A surface that mixes exposed aromatic rings with charged side chains poses a double chemical problem: a binder must cover the rings closely while compensating any charge it removes from water. The target here, an Actinomycetes DNA-binding protein of the MmcQ/YjbR family, presented such a surface to a nanobody. All structures and binding outcomes described here were computed, not measured.

Target sequence: MAVTYAQVREWVLALPGTREVMVEQWGHPTLRVGDKMIAGGAPDSPTMSVKATREEQAELIAGAPQTYAVADYVGRYGWVRVDLASADPEELHQVVVEAWRRTAPKRLVKEYESGQH

Starting nanobody: EVQLVESGGGLVQPGGSLTLSCAASGFTSPLPQMAWYRQAPGKKRELVAGILDDGSTLYADSVKGRFTISRDNAKNSVYLQMNSLRAEDTAVYYCAANEKFDIDKLWEFEYWGQGTLVTVSS

A model of the two together, with the target as the first chain:
Amino acid sequence: MAVTYAQVREWVLALPGTREVMVEQWGHPTLRVGDKMIAGGAPDSPTMSVKATREEQAELIAGAPQTYAVADYVGRYGWVRVDLASADPEELHQVVVEAWRRTAPKRLVKEYESGQH
Amino acid sequence: EVQLVESGGGLVQPGGSLTLSCAASGFTSPLPQMAWYRQAPGKKRELVAGILDDGSTLYADSVKGRFTISRDNAKNSVYLQMNSLRAEDTAVYYCAANEKFDIDKLWEFEYWGQGTLVTVSS
């Protein structure tokens, strides 16, 4: 089943401390934990950018080069561009959760992980 | 102390070309992020193109293929080559820059030039 911007948004907003913030000059939303970006893209775009590490970026591209690429502009900072239509939902969901885990305050991560059911 | 000064604006016929320049002064190192914006009369200021200190570029869809942003880190200058100009490209063009790169504020700029007018008219 194809992933959409709305699905990624839903995954992010289910995580503690997250919000969607419109960047007026760009005209597109960003998905954040606090003030730090973890994902972004135009809601009607076939692609999104998601925060990762350089190592994770390389692994994702190697495993699914039709789906993942080095993000334009910010790819040198470990961001990955995702083709939403071809993405595996379970894999992308984990990429999003890991983006949040690496970016969120450690207190929130500990609370989230200890309260999971 | 810190200044961005645009130049190269003027009157040009449709289909013509023009090169804008922006000189940054008061900085000791290459600026990590520079951009060109434009504002037509009665419209909001809009992004035209952006460039990072590693040469990575971003373009608005309306100018892609016609405009080229470039920079000279030694001179701390950024350029906009505008080709195949159209009437809708008429605007005041602004140079913008950040002194520090912050990926969380990618589209927010702290320094702006005074602008240079580009008029595309027969």

Numbering runs sequentially along each chain, without an antibody scheme, and residues belong to the binder unless marked as the target's. Each candidate was built on and compared with the baseline, the best design up to that point.

## Candidate 1: W107F

W107 in CDR3, which lay against target V23 and W26, became phenylalanine. The predicted effect was stronger binding, and W107F entered the baseline. F107 met target W26 and Y73, while Q33 and the I51 backbone gained contacts with target Y73, and W112 with target Q25. The smaller ring probably let its neighbours settle closer.

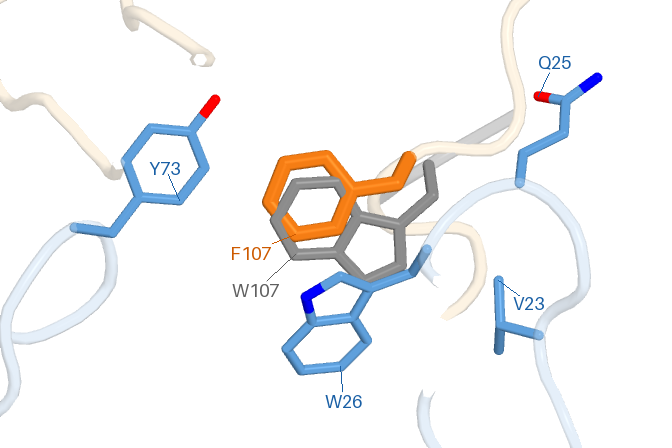
W107F, with the old side chain gray, the new one orange, and target V23, Q25, W26 and Y73 blue. Only one of the repeated predictions is pictured each time, with dashes for its possible hydrogen bonds; the text follows the consensus of the predictions, so the two can differ.

## Candidate 2: P30S, L58N, I103V

P30 in CDR1 had no lasting partner, L58 in CDR2 touched target Y73, and I103 in CDR3 rested on target V74, Y77 and W79. With all three substitutions, the complex was predicted to be far less stable. V103 lost target W79 and D104 rearranged its polar contacts, but no single cause could be isolated.

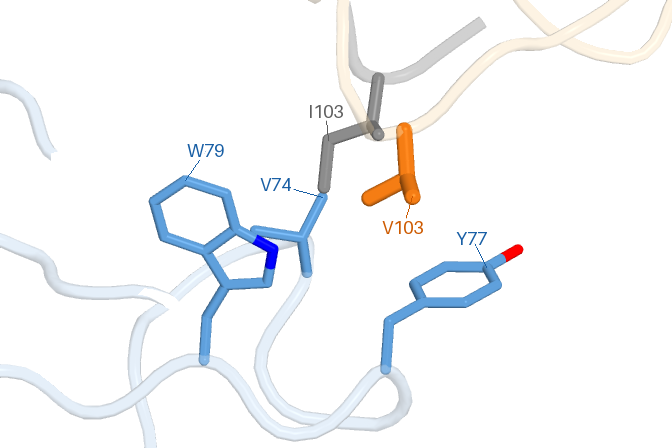
I103V beside target V74, Y77 and W79.

## Candidate 3: I51Y

Tyrosine replaced I51 in CDR2, whose backbone hydrogen-bonded to target Y73. The variant's predicted affinity decreased sharply. No reliable binding geometry emerged; the bulky ring may have distorted the support for CDR2.

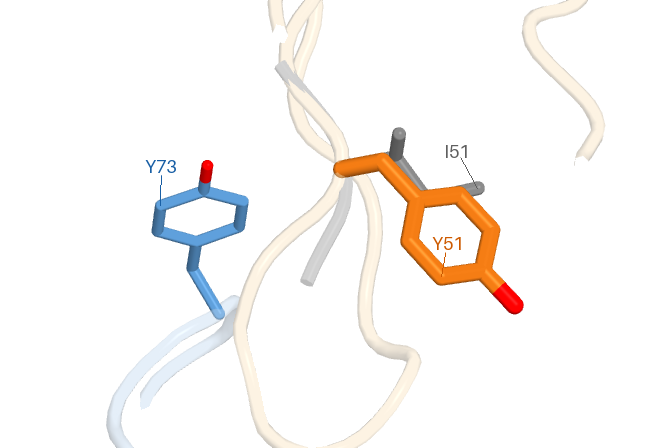
I51Y, laid onto the earlier design's pose, near target Y73.

## Candidate 4: D104T

D104 in CDR3 formed a salt bridge with target K36 and hydrogen-bonded to the target's M37 backbone, while its own backbone bonded to target R32. The threonine variant was predicted to bind far less tightly than the baseline. T104 still touched target K36 and M37, but its short, neutral side chain apparently could not replace the carboxylate.

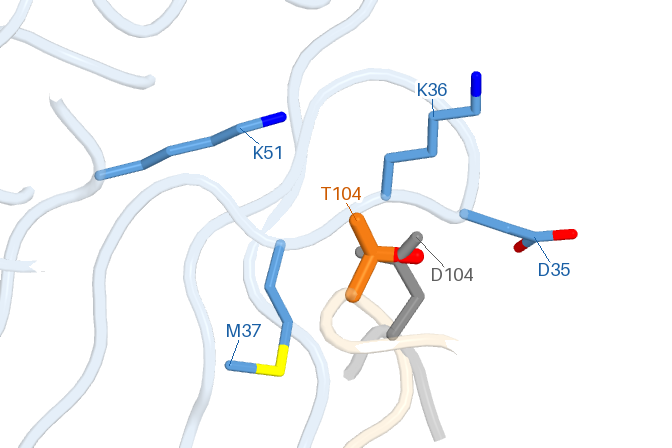
D104T among target D35, K36, M37 and K51.

## Candidate 5: L58A, I103V

Two side chains were shortened: L58, on target Y73, and I103, on target V74, Y77 and W79. Relative to the baseline, computed affinity was lowered. Both kept their partners, though perhaps with looser packing, and W112 lost target Q25.

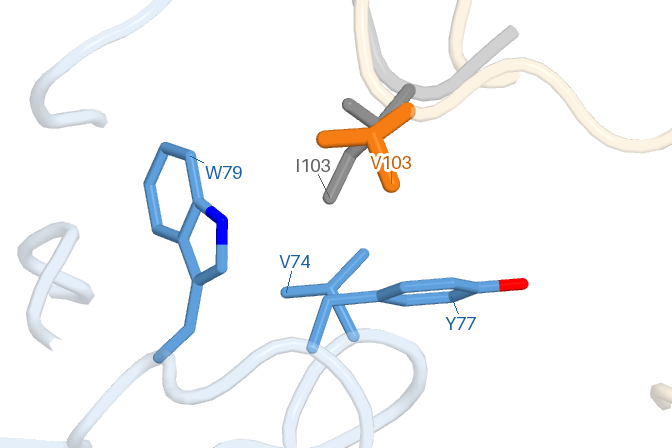
I103V facing target V74, Y77 and W79.

## Candidate 6: I103V

Alone, I103V removed one carbon from the side chain lying on target V74, Y77 and W79. The expected effect was weaker binding. V103 no longer reached target W79, and D104 shifted its salt bridge from target K36 to target K51. Isoleucine probably filled this hydrophobic patch better.

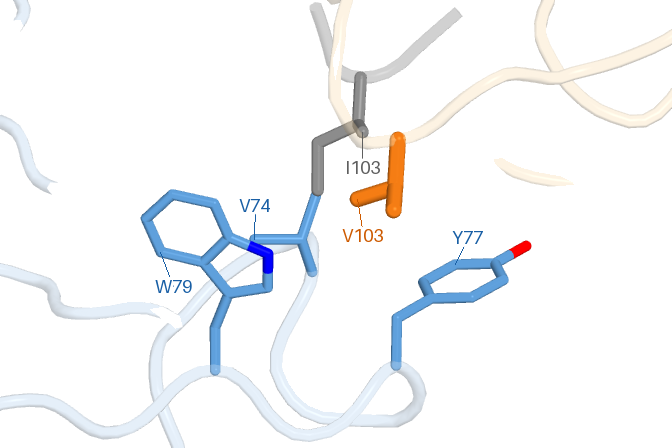
I103V with target V74, Y77 and W79.

## Candidate 7: D53Q, T57F, D104E

In CDR2, D53 paired with target R76 and T57 grazed target Y73; D104 engaged target R32, K36 and M37. Once all three were replaced, the modelled complex was much less stable. Its geometry was too uncertain for contacts to explain why.

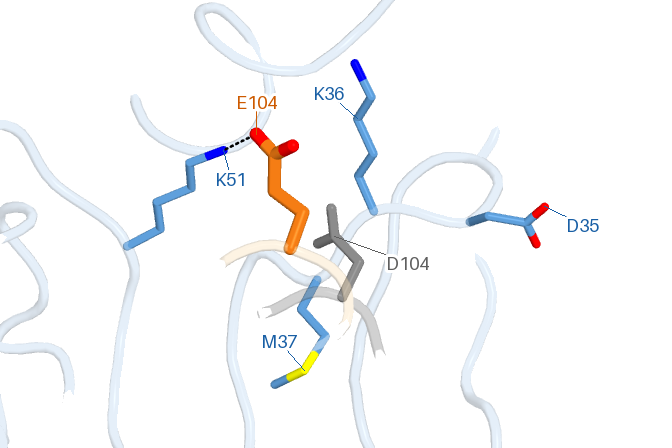
D104E near target D35, K36, M37 and K51.

## Candidate 8: L58N, I103V

L58, against target Y73, became polar, while I103, against target V74, Y77 and W79, was shortened. The variant's computed affinity decreased. N58 still touched target Y73, but V103 lost target W79 and D104 switched partners, as with I103V alone. The valine may therefore have sufficed to cause the decline.

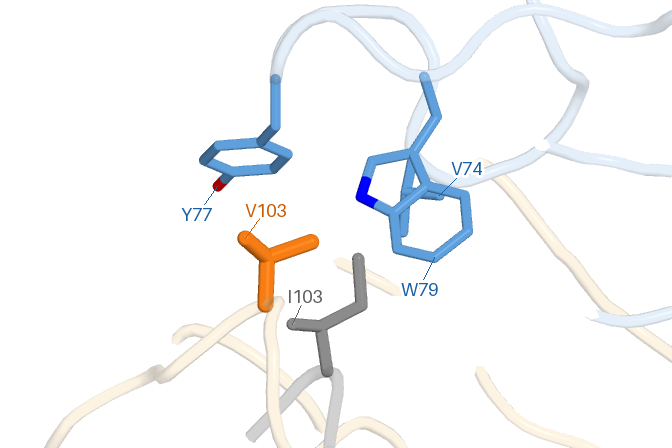
I103V next to target V74, Y77 and W79.

## Candidate 9: D53Q, L106M, E108Q

D53 formed a salt bridge with target R76; in CDR3, L106 lay on target Y73 and E108 brushed target Q25. The triple variant was predicted to bind more tightly, and it became the baseline. Q53 made no lasting contact, but M106 spanned target W26, Y73 and V74, and Q108 met target V23. Broader packing by flexible methionine and neutral glutamine plausibly outweighed the lost ion pair, although the contributions were not separated.

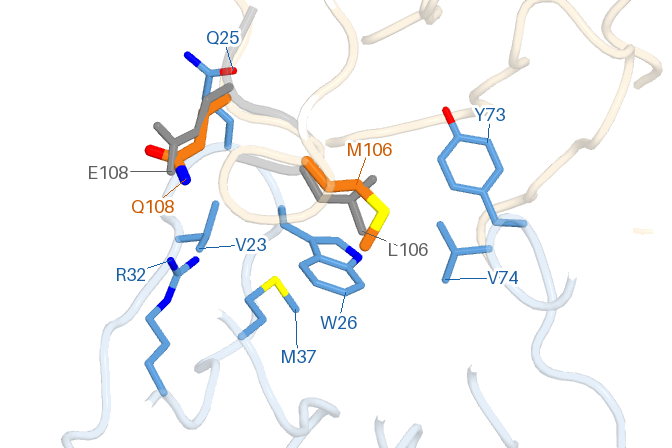
L106M and E108Q with target V23, Q25, W26, Y73 and V74.

## Candidate 10: I103N, D104K

I103, on target V74, Y77 and W79, became polar, and D104, beside target K36, reversed its charge. Predicted affinity was lowered relative to the baseline. N103 hydrogen-bonded to target W79 and K104 to target T103, but K104 also approached positively charged target K51. Repulsion and the cost of burying an amide probably exceeded these gains.

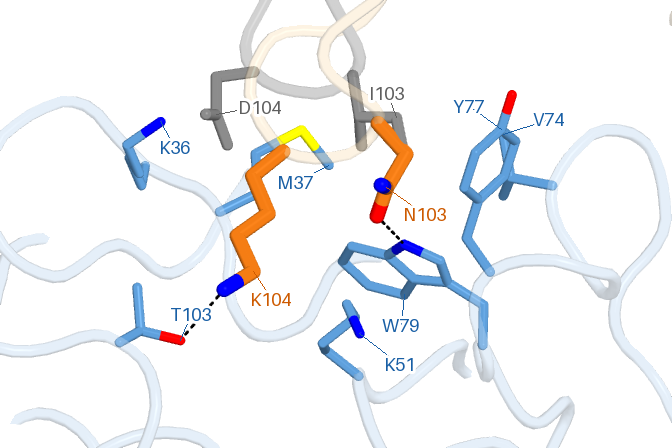
I103N and D104K with target K36, K51, V74, Y77, W79 and T103.

## Candidate 11: S56M, D104E

S56 in CDR2, touching target Y73, and D104, contacting target R32, K36 and M37, were both lengthened. The predicted effect was much weaker binding. The nanobody could not be placed reliably. Both candidates carrying D104E had fared badly, suggesting that reach mattered as well as charge, though neither isolated it.

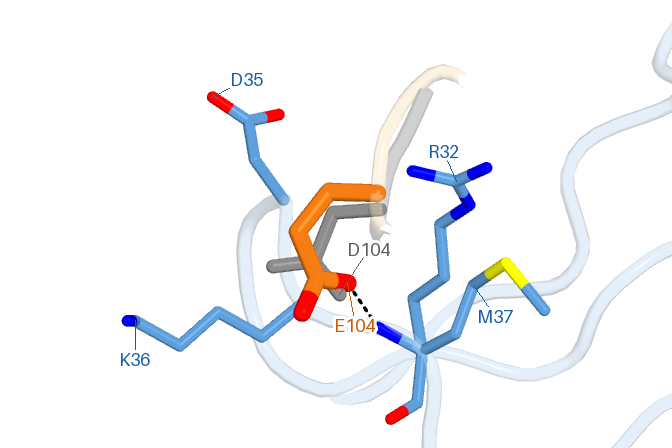
D104E beside target R32, D35, K36 and M37.

## Candidate 12: D54L, F107V

D54 in CDR2 paired with target R76, and F107 lay against target W26 and Y73. With both made aliphatic, the complex was expected to be far less stable. L54 touched target R76 without a salt bridge, while V107 met target V23 and W26 but lost target Y73. Either loss could have been responsible.

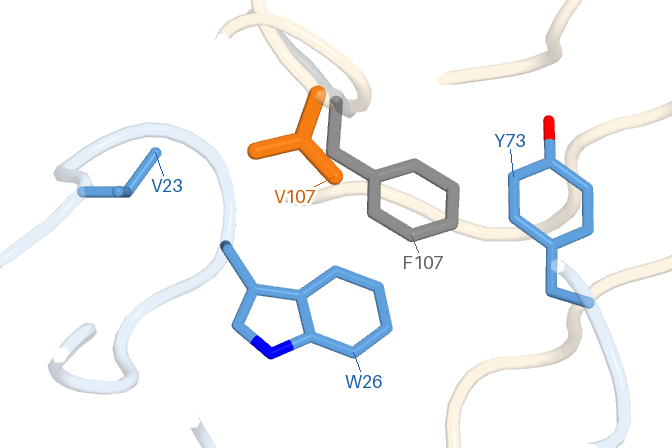
F107V with target V23, W26 and Y73.

## Candidate 13: P30S

Serine replaced P30, which had no persistent target contact. Predicted affinity was roughly maintained, and the baseline kept proline. S30 likewise found no partner. Candidate 2 had nevertheless fared worse than candidate 8 while differing only by P30S, a gap that contacts at this position did not explain.

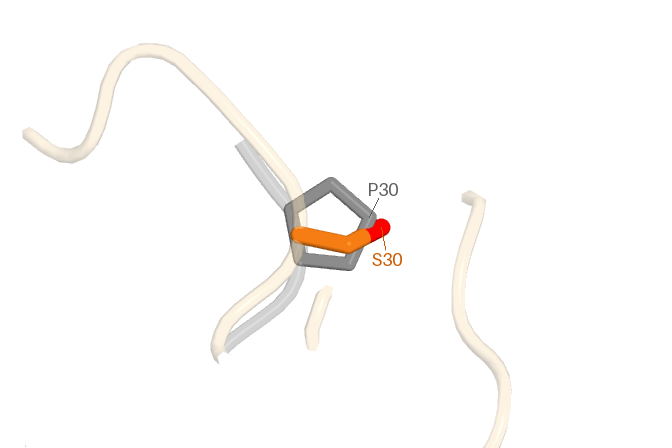
P30S, with no target residue close enough to draw.

## Candidate 14: Q33R, F107N

Q33 in CDR1 hydrogen-bonded to target Y73, and F107 touched target W26 and Y73. The double variant was predicted to bind far less tightly than the baseline. No dependable arrangement was found; adding a charge and removing a ring may both have suited this aromatic surface poorly.

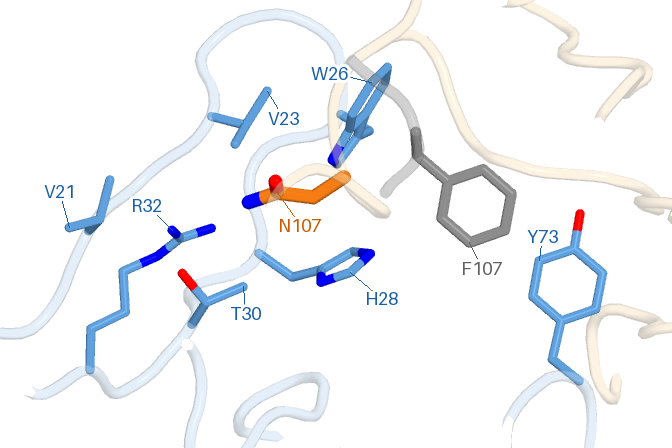
F107N amid target V23, W26, H28, R32 and Y73.

## Candidate 15: D54Y, D104W

Aromatic residues replaced D54, paired with target R76, and D104, beside target R32, K36 and M37. Computed affinity was greatly lowered. The binding mode was unresolved, but removing two acids that faced basic residues was a plausible cause.

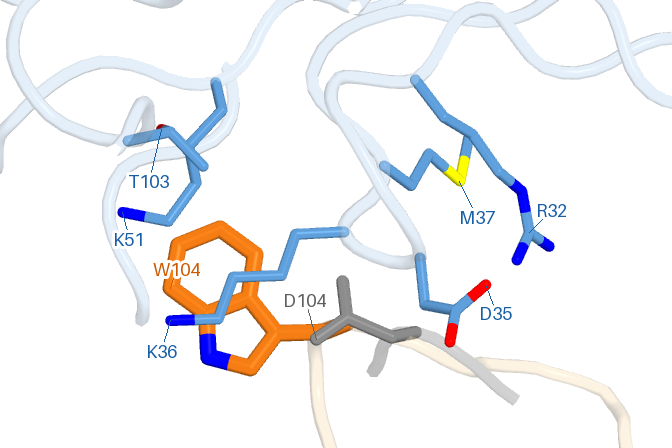
D104W among target R32, K36, M37 and K51.

## Candidate 16: P32A, Q33P

These substitutions moved a proline one place along CDR1, where P32 had no lasting contact and Q33 hydrogen-bonded to target Y73. The expected effect was stronger binding, and both joined the baseline. P33 only grazed target Y73, F101 gained target V74, and M106 exchanged target V74 for target M37. Because proline restricts the backbone, a more suitable loop shape was a possible explanation.

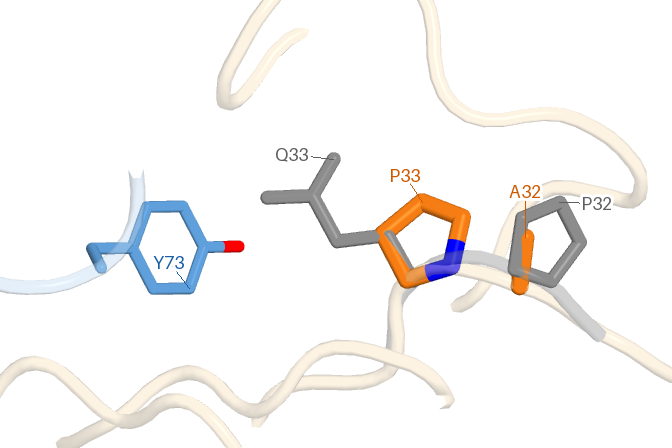
P32A and Q33P near target Y73.

## Candidate 17: P33F

P33, at the edge of target Y73, became phenylalanine. With this substitution, the modelled complex was far less stable. F33 pressed against target Y73, but F107 lost that residue and M106 lost target W26 and M37. The new ring apparently gained its contact at the expense of CDR3.

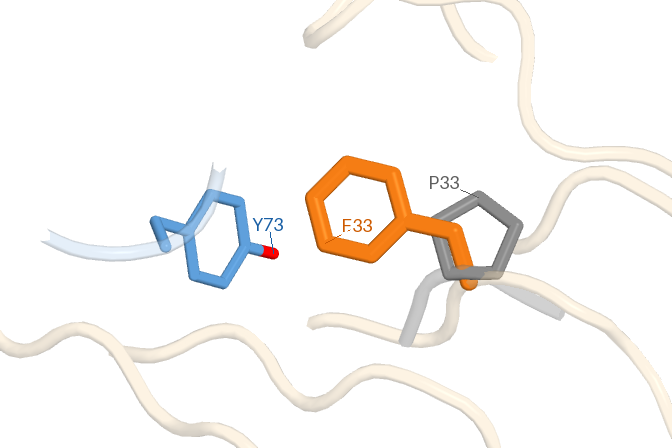
P33F beside target Y73.

## Candidate 18: D104R, M106Y, Q108F

Three CDR3 residues were enlarged: D104, paired with target K36; M106, on target W26, M37 and Y73; and Q108, on target V23. Predicted affinity decreased steeply. No trustworthy placement resulted, so charge repulsion and crowding remained conjectures.

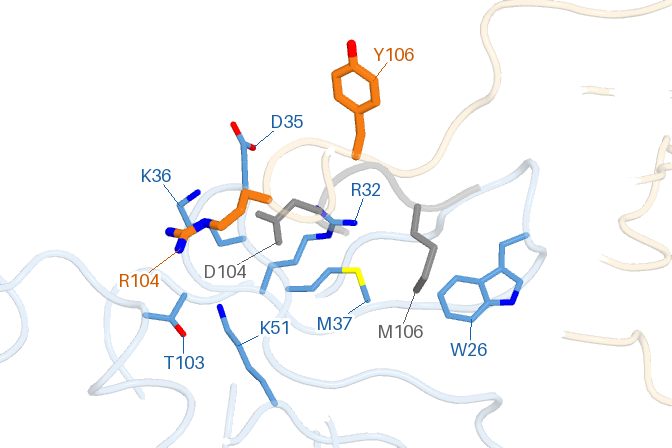
D104R and M106Y, laid onto the earlier design's pose, with target W26, R32, K36, M37 and K51.

## Candidate 19: E110D

E110 in CDR3, which lacked a steady partner, was shortened to aspartate. The variant was predicted to bind about as tightly as the baseline, which stayed unchanged. D110 also lacked a partner, and a new backbone hydrogen bond between T57 and target Y73 brought no evident benefit.

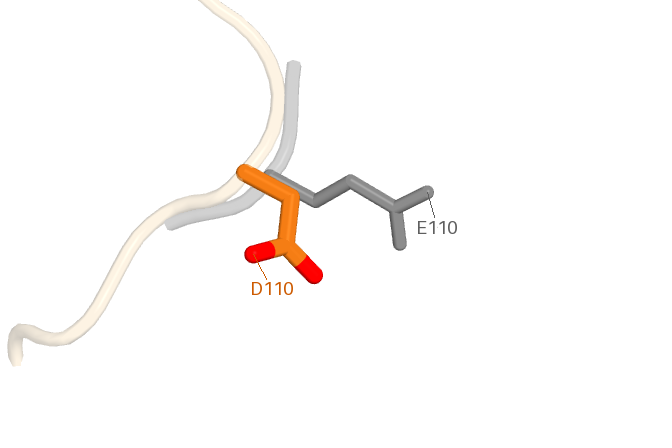
E110D, with no target residue near enough to be shown.

## What the target wants from a binder

The best design was candidate 16, carrying P32A, Q33P, D53Q, L106M, W107F and E108Q. It was predicted to bind far better than the starting nanobody, through a confidently modelled interface.

Final sequence: EVQLVESGGGLVQPGGSLTLSCAASGFTSPLAPMAWYRQAPGKKRELVAGILQDGSTLYADSVKGRFTISRDNAKNSVYLQMNSLRAEDTAVYYCAANEKFDIDKMFQFEYWGQGTLVTVSS

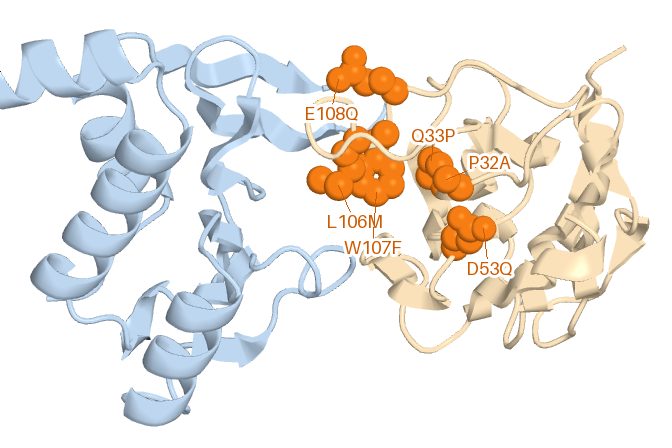
The final complex, with the target pale blue, the binder pale orange, and side chains that differ from the start as orange spheres.

The predictions favored closely fitted hydrophobic groups around the target's rings. L52, S56, L58, M106 and F107 surrounded target Y73, with the last two also covering target W26, while F101 and I103 together covered target V74, Y77 and W79. Size mattered in both directions: phenylalanine was preferred to tryptophan at 107, and isoleucine to valine at 103. At the margin, Q108 met target V23, and framework Y37 and W112 joined the F109 backbone around target Q25. Q53, M106 and Q108 were supported only as a group, as were A32 and P33.

The predictions also favored aspartate facing the target's basic residues, most clearly at 104, opposite target K36, and more tentatively at 54, opposite target R76. They argued against replacing D104, against large rings at 33 or 51 and, from combined substitutions only, against small side chains at 107.